Target, a DUF1652 domain-containing protein from Pseudomonas fluorescens: MFLSALELRNIVESSFLPKRCQCTLSPDLLMTVKVYSDGETDQVDLLKTGIDAKSLNGCREINDLIATLRSDMQDRASIQTLHPDRQAL

Starting nanobody (VHH), numbered sequentially rather than by an antibody scheme: QVQLQESGGGLVQPGGSLRLSCSASGSTSRIIIMGWYRQALGKQRELVANINLVGYKTYIDSVKGRFTISRDNAKNMVYLQMNSLKPEDTAVYFCNALVLESSESGTKEEYWGQGTQVTVSS

A model of the two together, with the target as the first chain:
């Protein structure tokens, strides 16, 4: 990996500007990405958990992740419908 | 500390093209994203395009297909190729950089250029 954990988190977070985004990494290198709705609100447009950061070992993998997250945010799925066994669209 | 200098603005007819350049100097090794914002008279500054350290590009919808952002990491340059310009694109264009200032605290700082005027004649 050519990026530190801090650099990776900040790159992911900044990929959603101007929306506010919080990206965290667990000790097991599982990433969580939370993107908030526009405005001064706690509403969330995207919450994705369990992302395997160990596989993010180059520019291509990171760019593919960002593109996937942005596509997921645009789909009908929301934070209220993230049910692992249902996957509402 | 990072200093940004824009160039390439000017007056152009509708349908024309301009290429903006931004040169970054100073402590540039910690820049994680660079981009362009614009501010039309009487409006708030808005994102136009950005490009991050790994090459992922983001555009606002109104410029997709017309504007292209690119970055030369070796020279710390970012470019905005603006094609098919419309009067609505008239604004001051600002170069922006997001810098990771401290690896311990994770503090991020934004740096801005002074801006370059783009005018698309009506």

The site is mostly helical. Target residues L6, E7, N10, I11, E13 and S14 form one stretch and C59, I62, N63, I66, A67 and R70 another, with L3, L17 and P18 in loops. All structures and binding outcomes here are computational predictions, and none has been measured. Each variant is compared with the parent, the best design up to that point.

## Variant 1: S103E

The binder's S103, in CDR3, only grazes target L6. With glutamate there, the design ranks about the same, and the swap is not kept. E103 hydrogen-bonds to target S4 and rests against it, but a bond at this probably exposed edge may gain little over bonding to water.

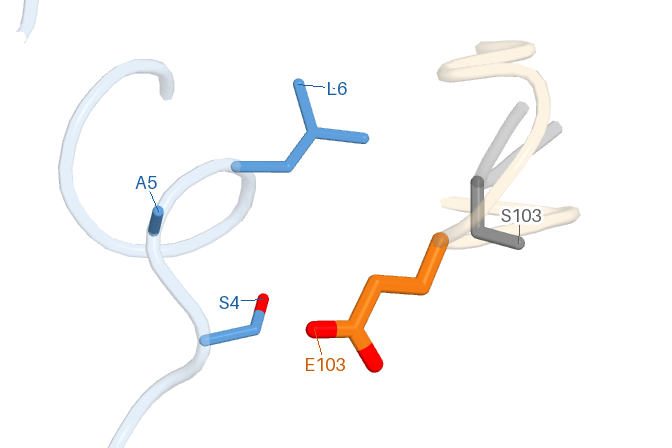
S103E near target S4, A5 and L6, with the old side chain in gray, the new one in orange and target residues in blue. These views use one predicted model apiece and draw its polar contacts as dashes; the text counts only contacts that most of the models share.

## Variant 2: V54N

In CDR2, V54 sits against target F2, C59 and I62, with a backbone hydrogen bond to N63. The asparagine variant is predicted to bind more weakly, so valine stays. No reliable pose emerges, but an amide is plausibly a poor partner for these largely nonpolar neighbors.

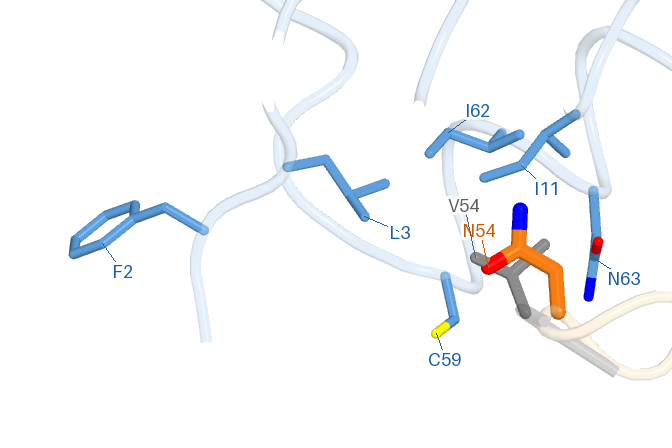
V54N with target F2, L3, I11, C59, I62 and N63.

## Variant 3: K108Q

K108 in CDR3 lies along target N10, hydrogen-bonds to it and forms a salt bridge with E13. Swapping in glutamine ranks lower and leaves the parent unchanged. The variant's pose is uncertain. Glutamine can hydrogen-bond but has no charge, so losing the salt bridge is a likely cost.

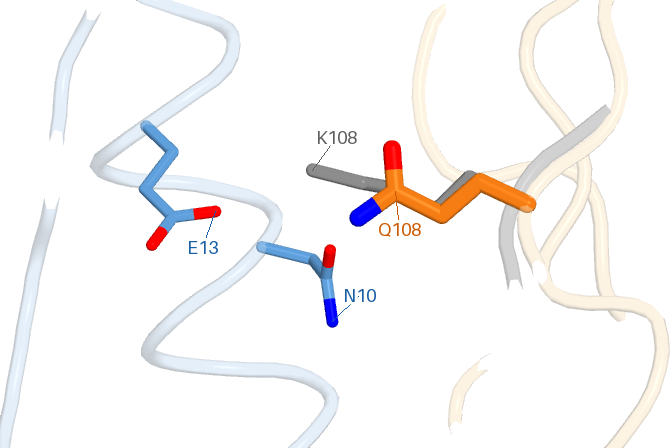
K108Q beside target N10 and E13, with the variant laid onto the parent's pose.

## Variant 4: V54F

Phenylalanine replaces the valine that touches target F2, C59 and I62. The result is a far better predicted binder and becomes the parent.

F54 keeps C59, I62 and the backbone bond to N63, and trades F2 for L3 and I11. Nearby, the binder's I32 picks up target I11, while its N52 leaves I11 and hydrogen-bonds to N63. The large ring appears to fill a hydrophobic pocket between the two helical stretches that valine only partly occupies.

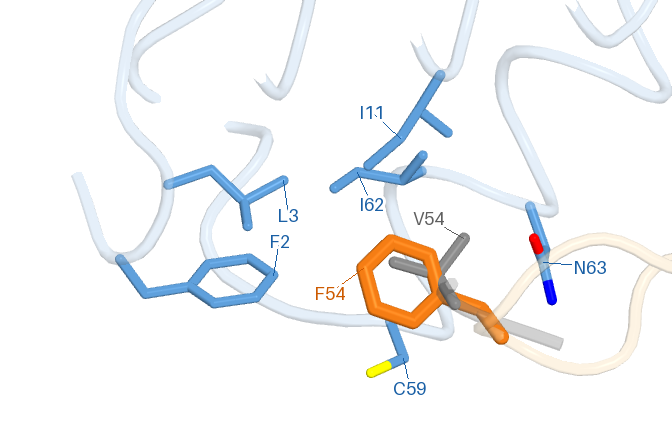
V54F among target F2, L3, I11, C59, I62 and N63.

## Variant 5: K108R

Arginine takes the place of the lysine that engages target N10 and E13. Predicted binding is essentially unchanged, and the parent retains lysine. R108 reproduces the packing, hydrogen bond and salt bridge, which suggests that either long, positive side chain can serve.

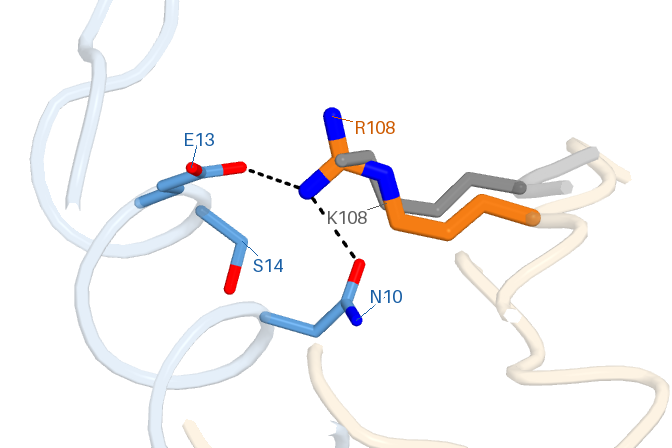
K108R with target N10, E13 and S14.

## Variant 6: N52F+L100Y

The binder's N52 hydrogen-bonds to target N63, and its L100, in CDR3, lies against L6 and E7. Making both aromatic gives a much poorer predicted binder, and neither swap is kept. The complex cannot be modelled with confidence. F52 has no side-chain group to make the N63 bond, and either ring could crowd the interface, but the two effects cannot be separated.

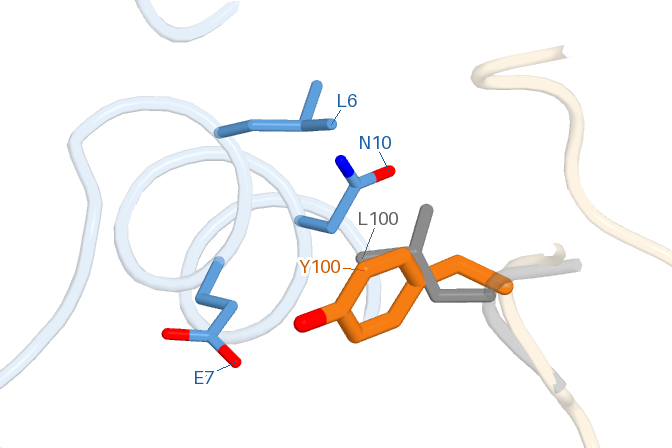
L100Y, one of the two swaps, near target L6, E7 and N10, with the variant laid onto the parent's pose.

## Variant 7: I33L

I33 in CDR1 rests on target S14. The leucine version ranks higher and is the new parent. L33 touches the same serine, so the contacts do not explain the gain. Moving the branch point away from the backbone may allow an easier fit.

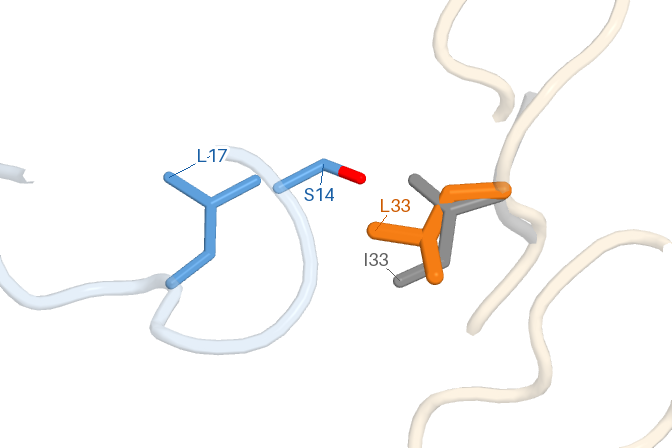
I33L next to target S14 and L17.

## Variant 8: Y56I

The ring of Y56, in CDR2, covers target N63, I66, A67 and R70. With isoleucine, the design is expected to be a much weaker binder, so tyrosine stays.

I56 reaches only N63 and I66. The binder's K57 backbone and T58 now hydrogen-bond to R70, but N52 and F54 lose their bonds to N63, and L33 comes off S14. Hydrophobicity alone seems insufficient: a broad ring may be what seats the loop on this helix.

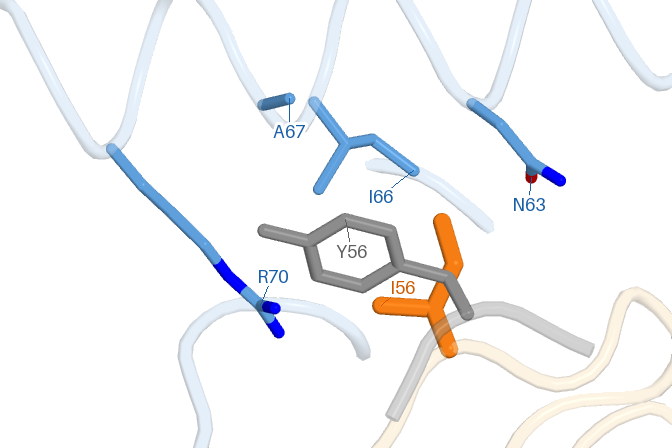
Y56I against target N63, I66, A67 and R70.

## Variant 9: L98V+K108R

L98 in CDR3 only brushes target S14 and L17, while K108 engages N10 and E13. Together the swaps are predicted to bind more tightly, and both pass into the parent.

V98 remains at the margin and R108 repeats lysine's interactions, so the contacts offer no explanation. K108R alone was neutral on an earlier parent, which hints at a role for L98V, but that swap is never tested by itself.

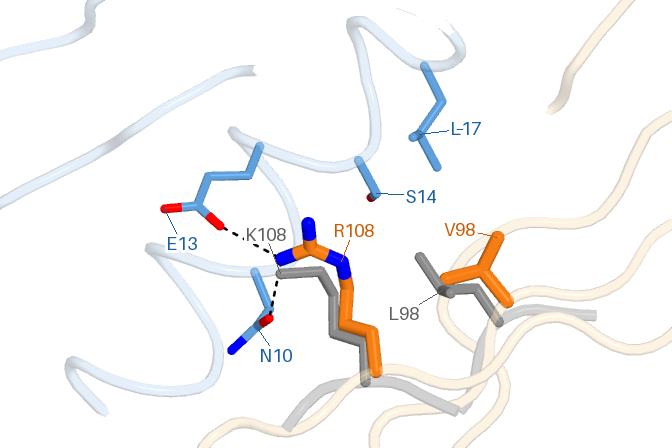
L98V+K108R with target N10, E13, S14 and L17.

## Variant 10: I32Q

In CDR1, I32 packs against target N10 and I11. Glutamine here ranks far lower and is dropped.

Q32 makes only glancing contact with E7, I11 and S14. The binder's L33 and V98 settle onto target L17, and its N50 hydrogen-bonds to the L17 backbone, without making up the loss. A compact nonpolar side chain probably covers I11 better than a flexible polar one.

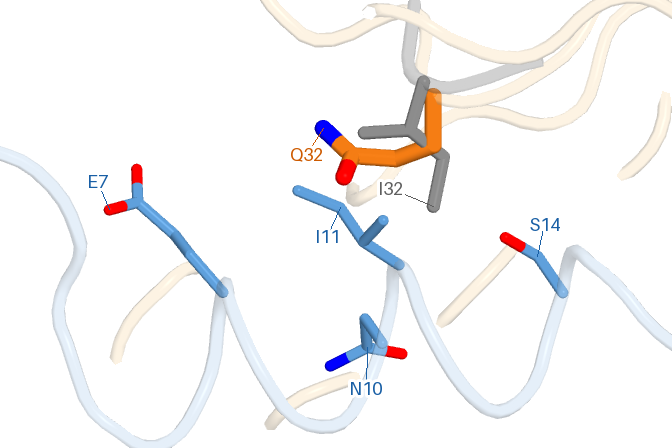
I32Q near target E7, N10, I11 and S14.

## Variant 11: F54M

F54 contacts target L3, I11, C59 and I62, and its backbone bonds to N63. Methionine makes a poorer predicted binder, and the parent stands. M54 holds all of these except L3. It is suitably nonpolar, but its slim, flexible chain likely fills the pocket less completely than the ring.

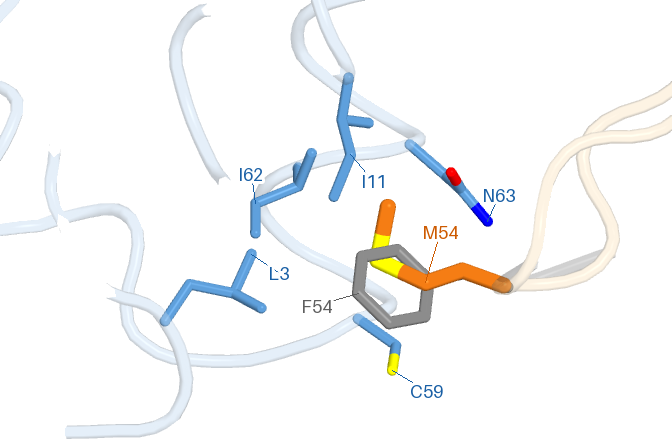
F54M among target L3, I11, C59, I62 and N63.

## Variant 12: E104Y+S105D

The CDR3 residues E104 and S105 both skim target L6. Changing the pair leaves the ranking about level, and neither swap is adopted. Y104 and D105 are just as peripheral, which may be why their chemistry matters little. A salt bridge appears between binder R30 and target E7, with no evident benefit.

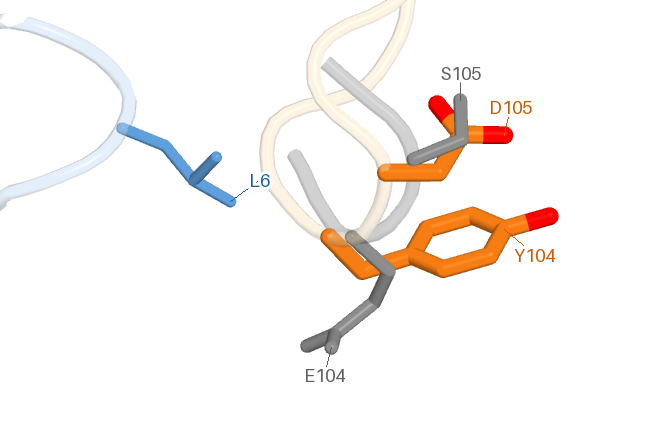
E104Y+S105D near target L6.

## Variant 13: Y56E

Glutamate replaces the tyrosine that spans target N63, I66, A67 and R70. This variant ranks worse and is set aside.

E56 still touches N63 and forms a salt bridge with R70, which the binder's T58 also contacts and hydrogen-bonds to. However, the packing on I66 and A67 is gone. As with isoleucine, the new interactions at R70 apparently cannot replace the ring's coverage.

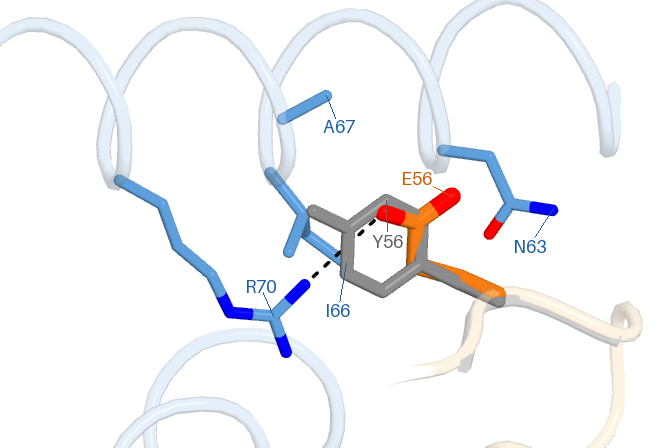
Y56E against target N63, I66, A67 and R70.

## Variant 14: E104Y

This time E104, at the fringe of target L6, is changed alone. The design is expected to bind about as well as the parent, which keeps glutamate. Y104 hardly meets L6. The salt bridge from binder R30 to target E7 returns, so it does not require S105D, and again it brings no clear advantage.

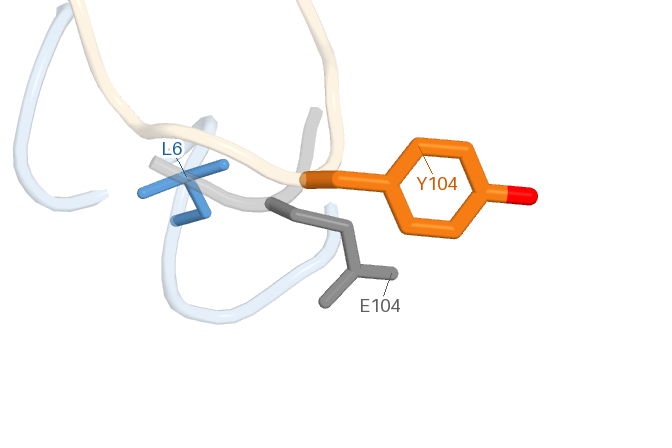
E104Y near target L6.

## Variant 15: L33Q+F54Y

L33 rests on target S14, and F54 occupies the pocket of L3, I11, C59 and I62. The double swap is predicted to bind more weakly and is not carried forward.

Q33 stays on S14 and adds a hydrogen bond to its backbone. Y54 loses L3 while keeping the other pocket contacts, and the binder's R108 no longer packs against N10. A hydroxyl may be unwelcome in the nonpolar pocket, though either swap could account for the decline.

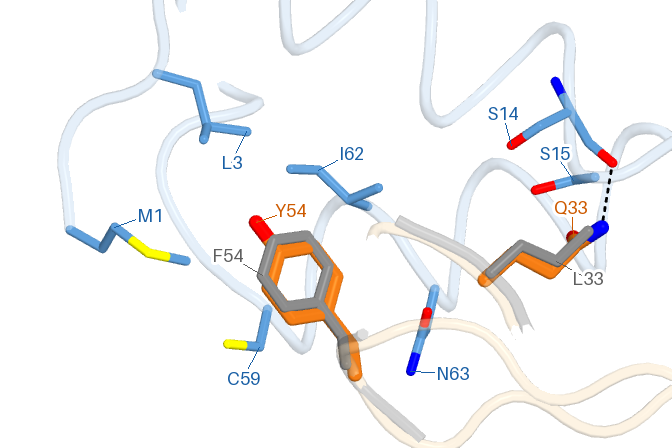
L33Q+F54Y with target residues including L3, S14, C59, I62 and N63.

## Variant 16: R108E

This swap reverses the charge of the binder residue that bonds to target N10 and pairs with E13. It ranks far worse, so arginine remains.

The nanobody is modelled in a different pose, where E108 touches C59 and hydrogen-bonds to its backbone. Repulsion from E13 probably disfavors the original arrangement. That fits the whole series: lysine and arginine are comparable, while neutral and negative replacements both fall behind.

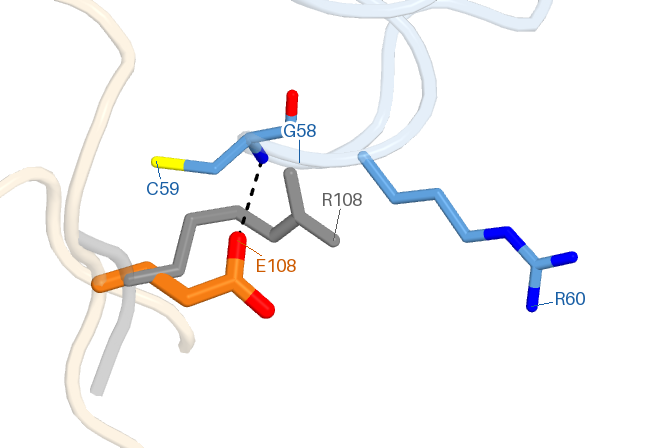
R108E near target G58, C59 and R60, with the parent laid onto the variant's pose.

## Variant 17: S103R

Arginine replaces the serine that lightly touches target L6. There is no appreciable change in rank, and the parent is retained. R103 also makes little contact with L6. With neither charge making a difference, this position probably faces mostly solvent.

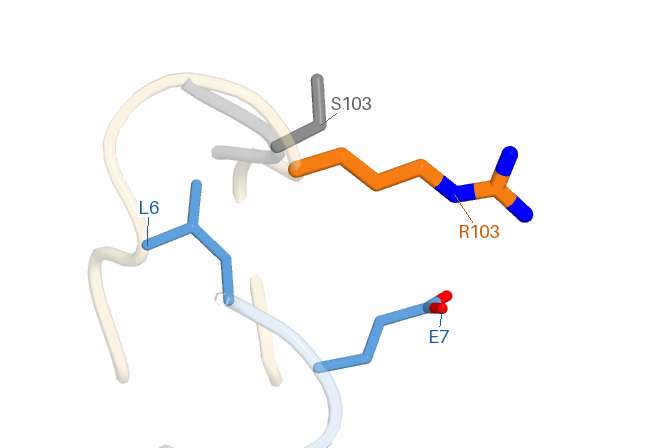
S103R near target L6 and E7.

## Variant 18: L33Y+F54L

A ring goes in at L33, which sits on target S14, and comes out at F54, which contacts L3, I11, C59 and I62. The variant is expected to be a far weaker binder, and both swaps are discarded.

Y33 extends from S14 to L17, while L54 holds only C59 and I62. Other binder residues shift: L47 meets target L17, Y56 meets S15, and N52 gives up its N63 bond for packing on I11. I32 loses I11 and L100 loses N10. An underfilled pocket would agree with the other results at 54, but the bulk of Y33 may also displace the binder.

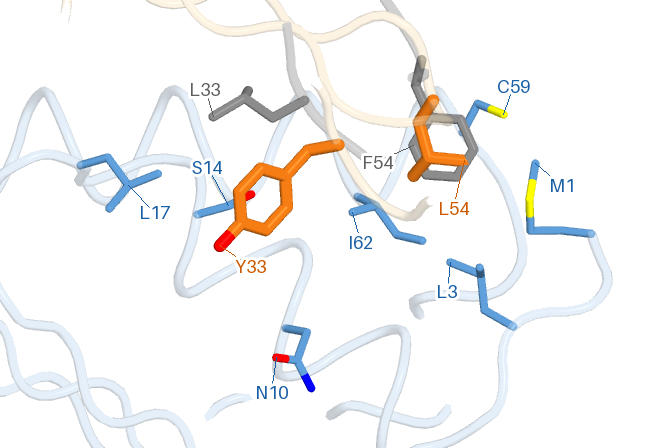
L33Y+F54L with target residues including L3, S14, L17, C59 and I62.

## The resulting design

The best design is variant 9, carrying I33L+V54F+L98V+K108R: QVQLQESGGGLVQPGGSLRLSCSASGSTSRIILMGWYRQALGKQRELVANINLFGYKTYIDSVKGRFTISRDNAKNMVYLQMNSLKPEDTAVYFCNAVVLESSESGTREEYWGQGTQVTVSS

It ranks far higher than the starting nanobody, and its interface is modelled with confidence.

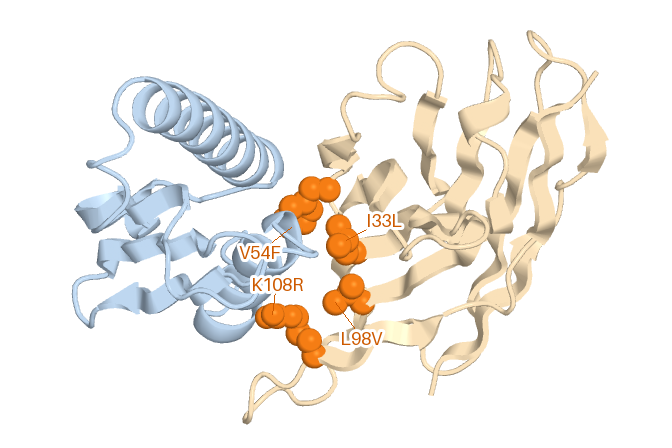
The whole final complex, with the target in pale blue, the binder in pale orange and side chains that differ from the start as orange spheres.

## What this target wants

The predictions favor two aromatic residues in CDR2. Phenylalanine at binder position 54 fills the pocket of target L3, I11, C59 and I62, and tyrosine at 56 covers N63, I66, A67 and R70. In CDR1, they favor isoleucine at 32 against N10 and I11, and leucine at 33 on S14. In CDR3, position 108 calls for lysine or arginine to engage N10 and E13.

The binder's N52, bonded to target N63, and L100, against E7 and N10, are best left in place, although they were only changed together. Valine at 98 is supported only in combination with R108. Binder L53 on target I11 and framework L47 on P18 complete the interface and are untested.

The models disfavor smaller or polar side chains at 54, giving up the ring at 56, glutamine at 32, and a neutral or especially a negative residue at 108. Positions 103 to 105 tolerate the swaps tried but offer no predicted gain. Across these variants, extra hydrogen bonds and salt bridges do not compensate for lost packing at the center of the site.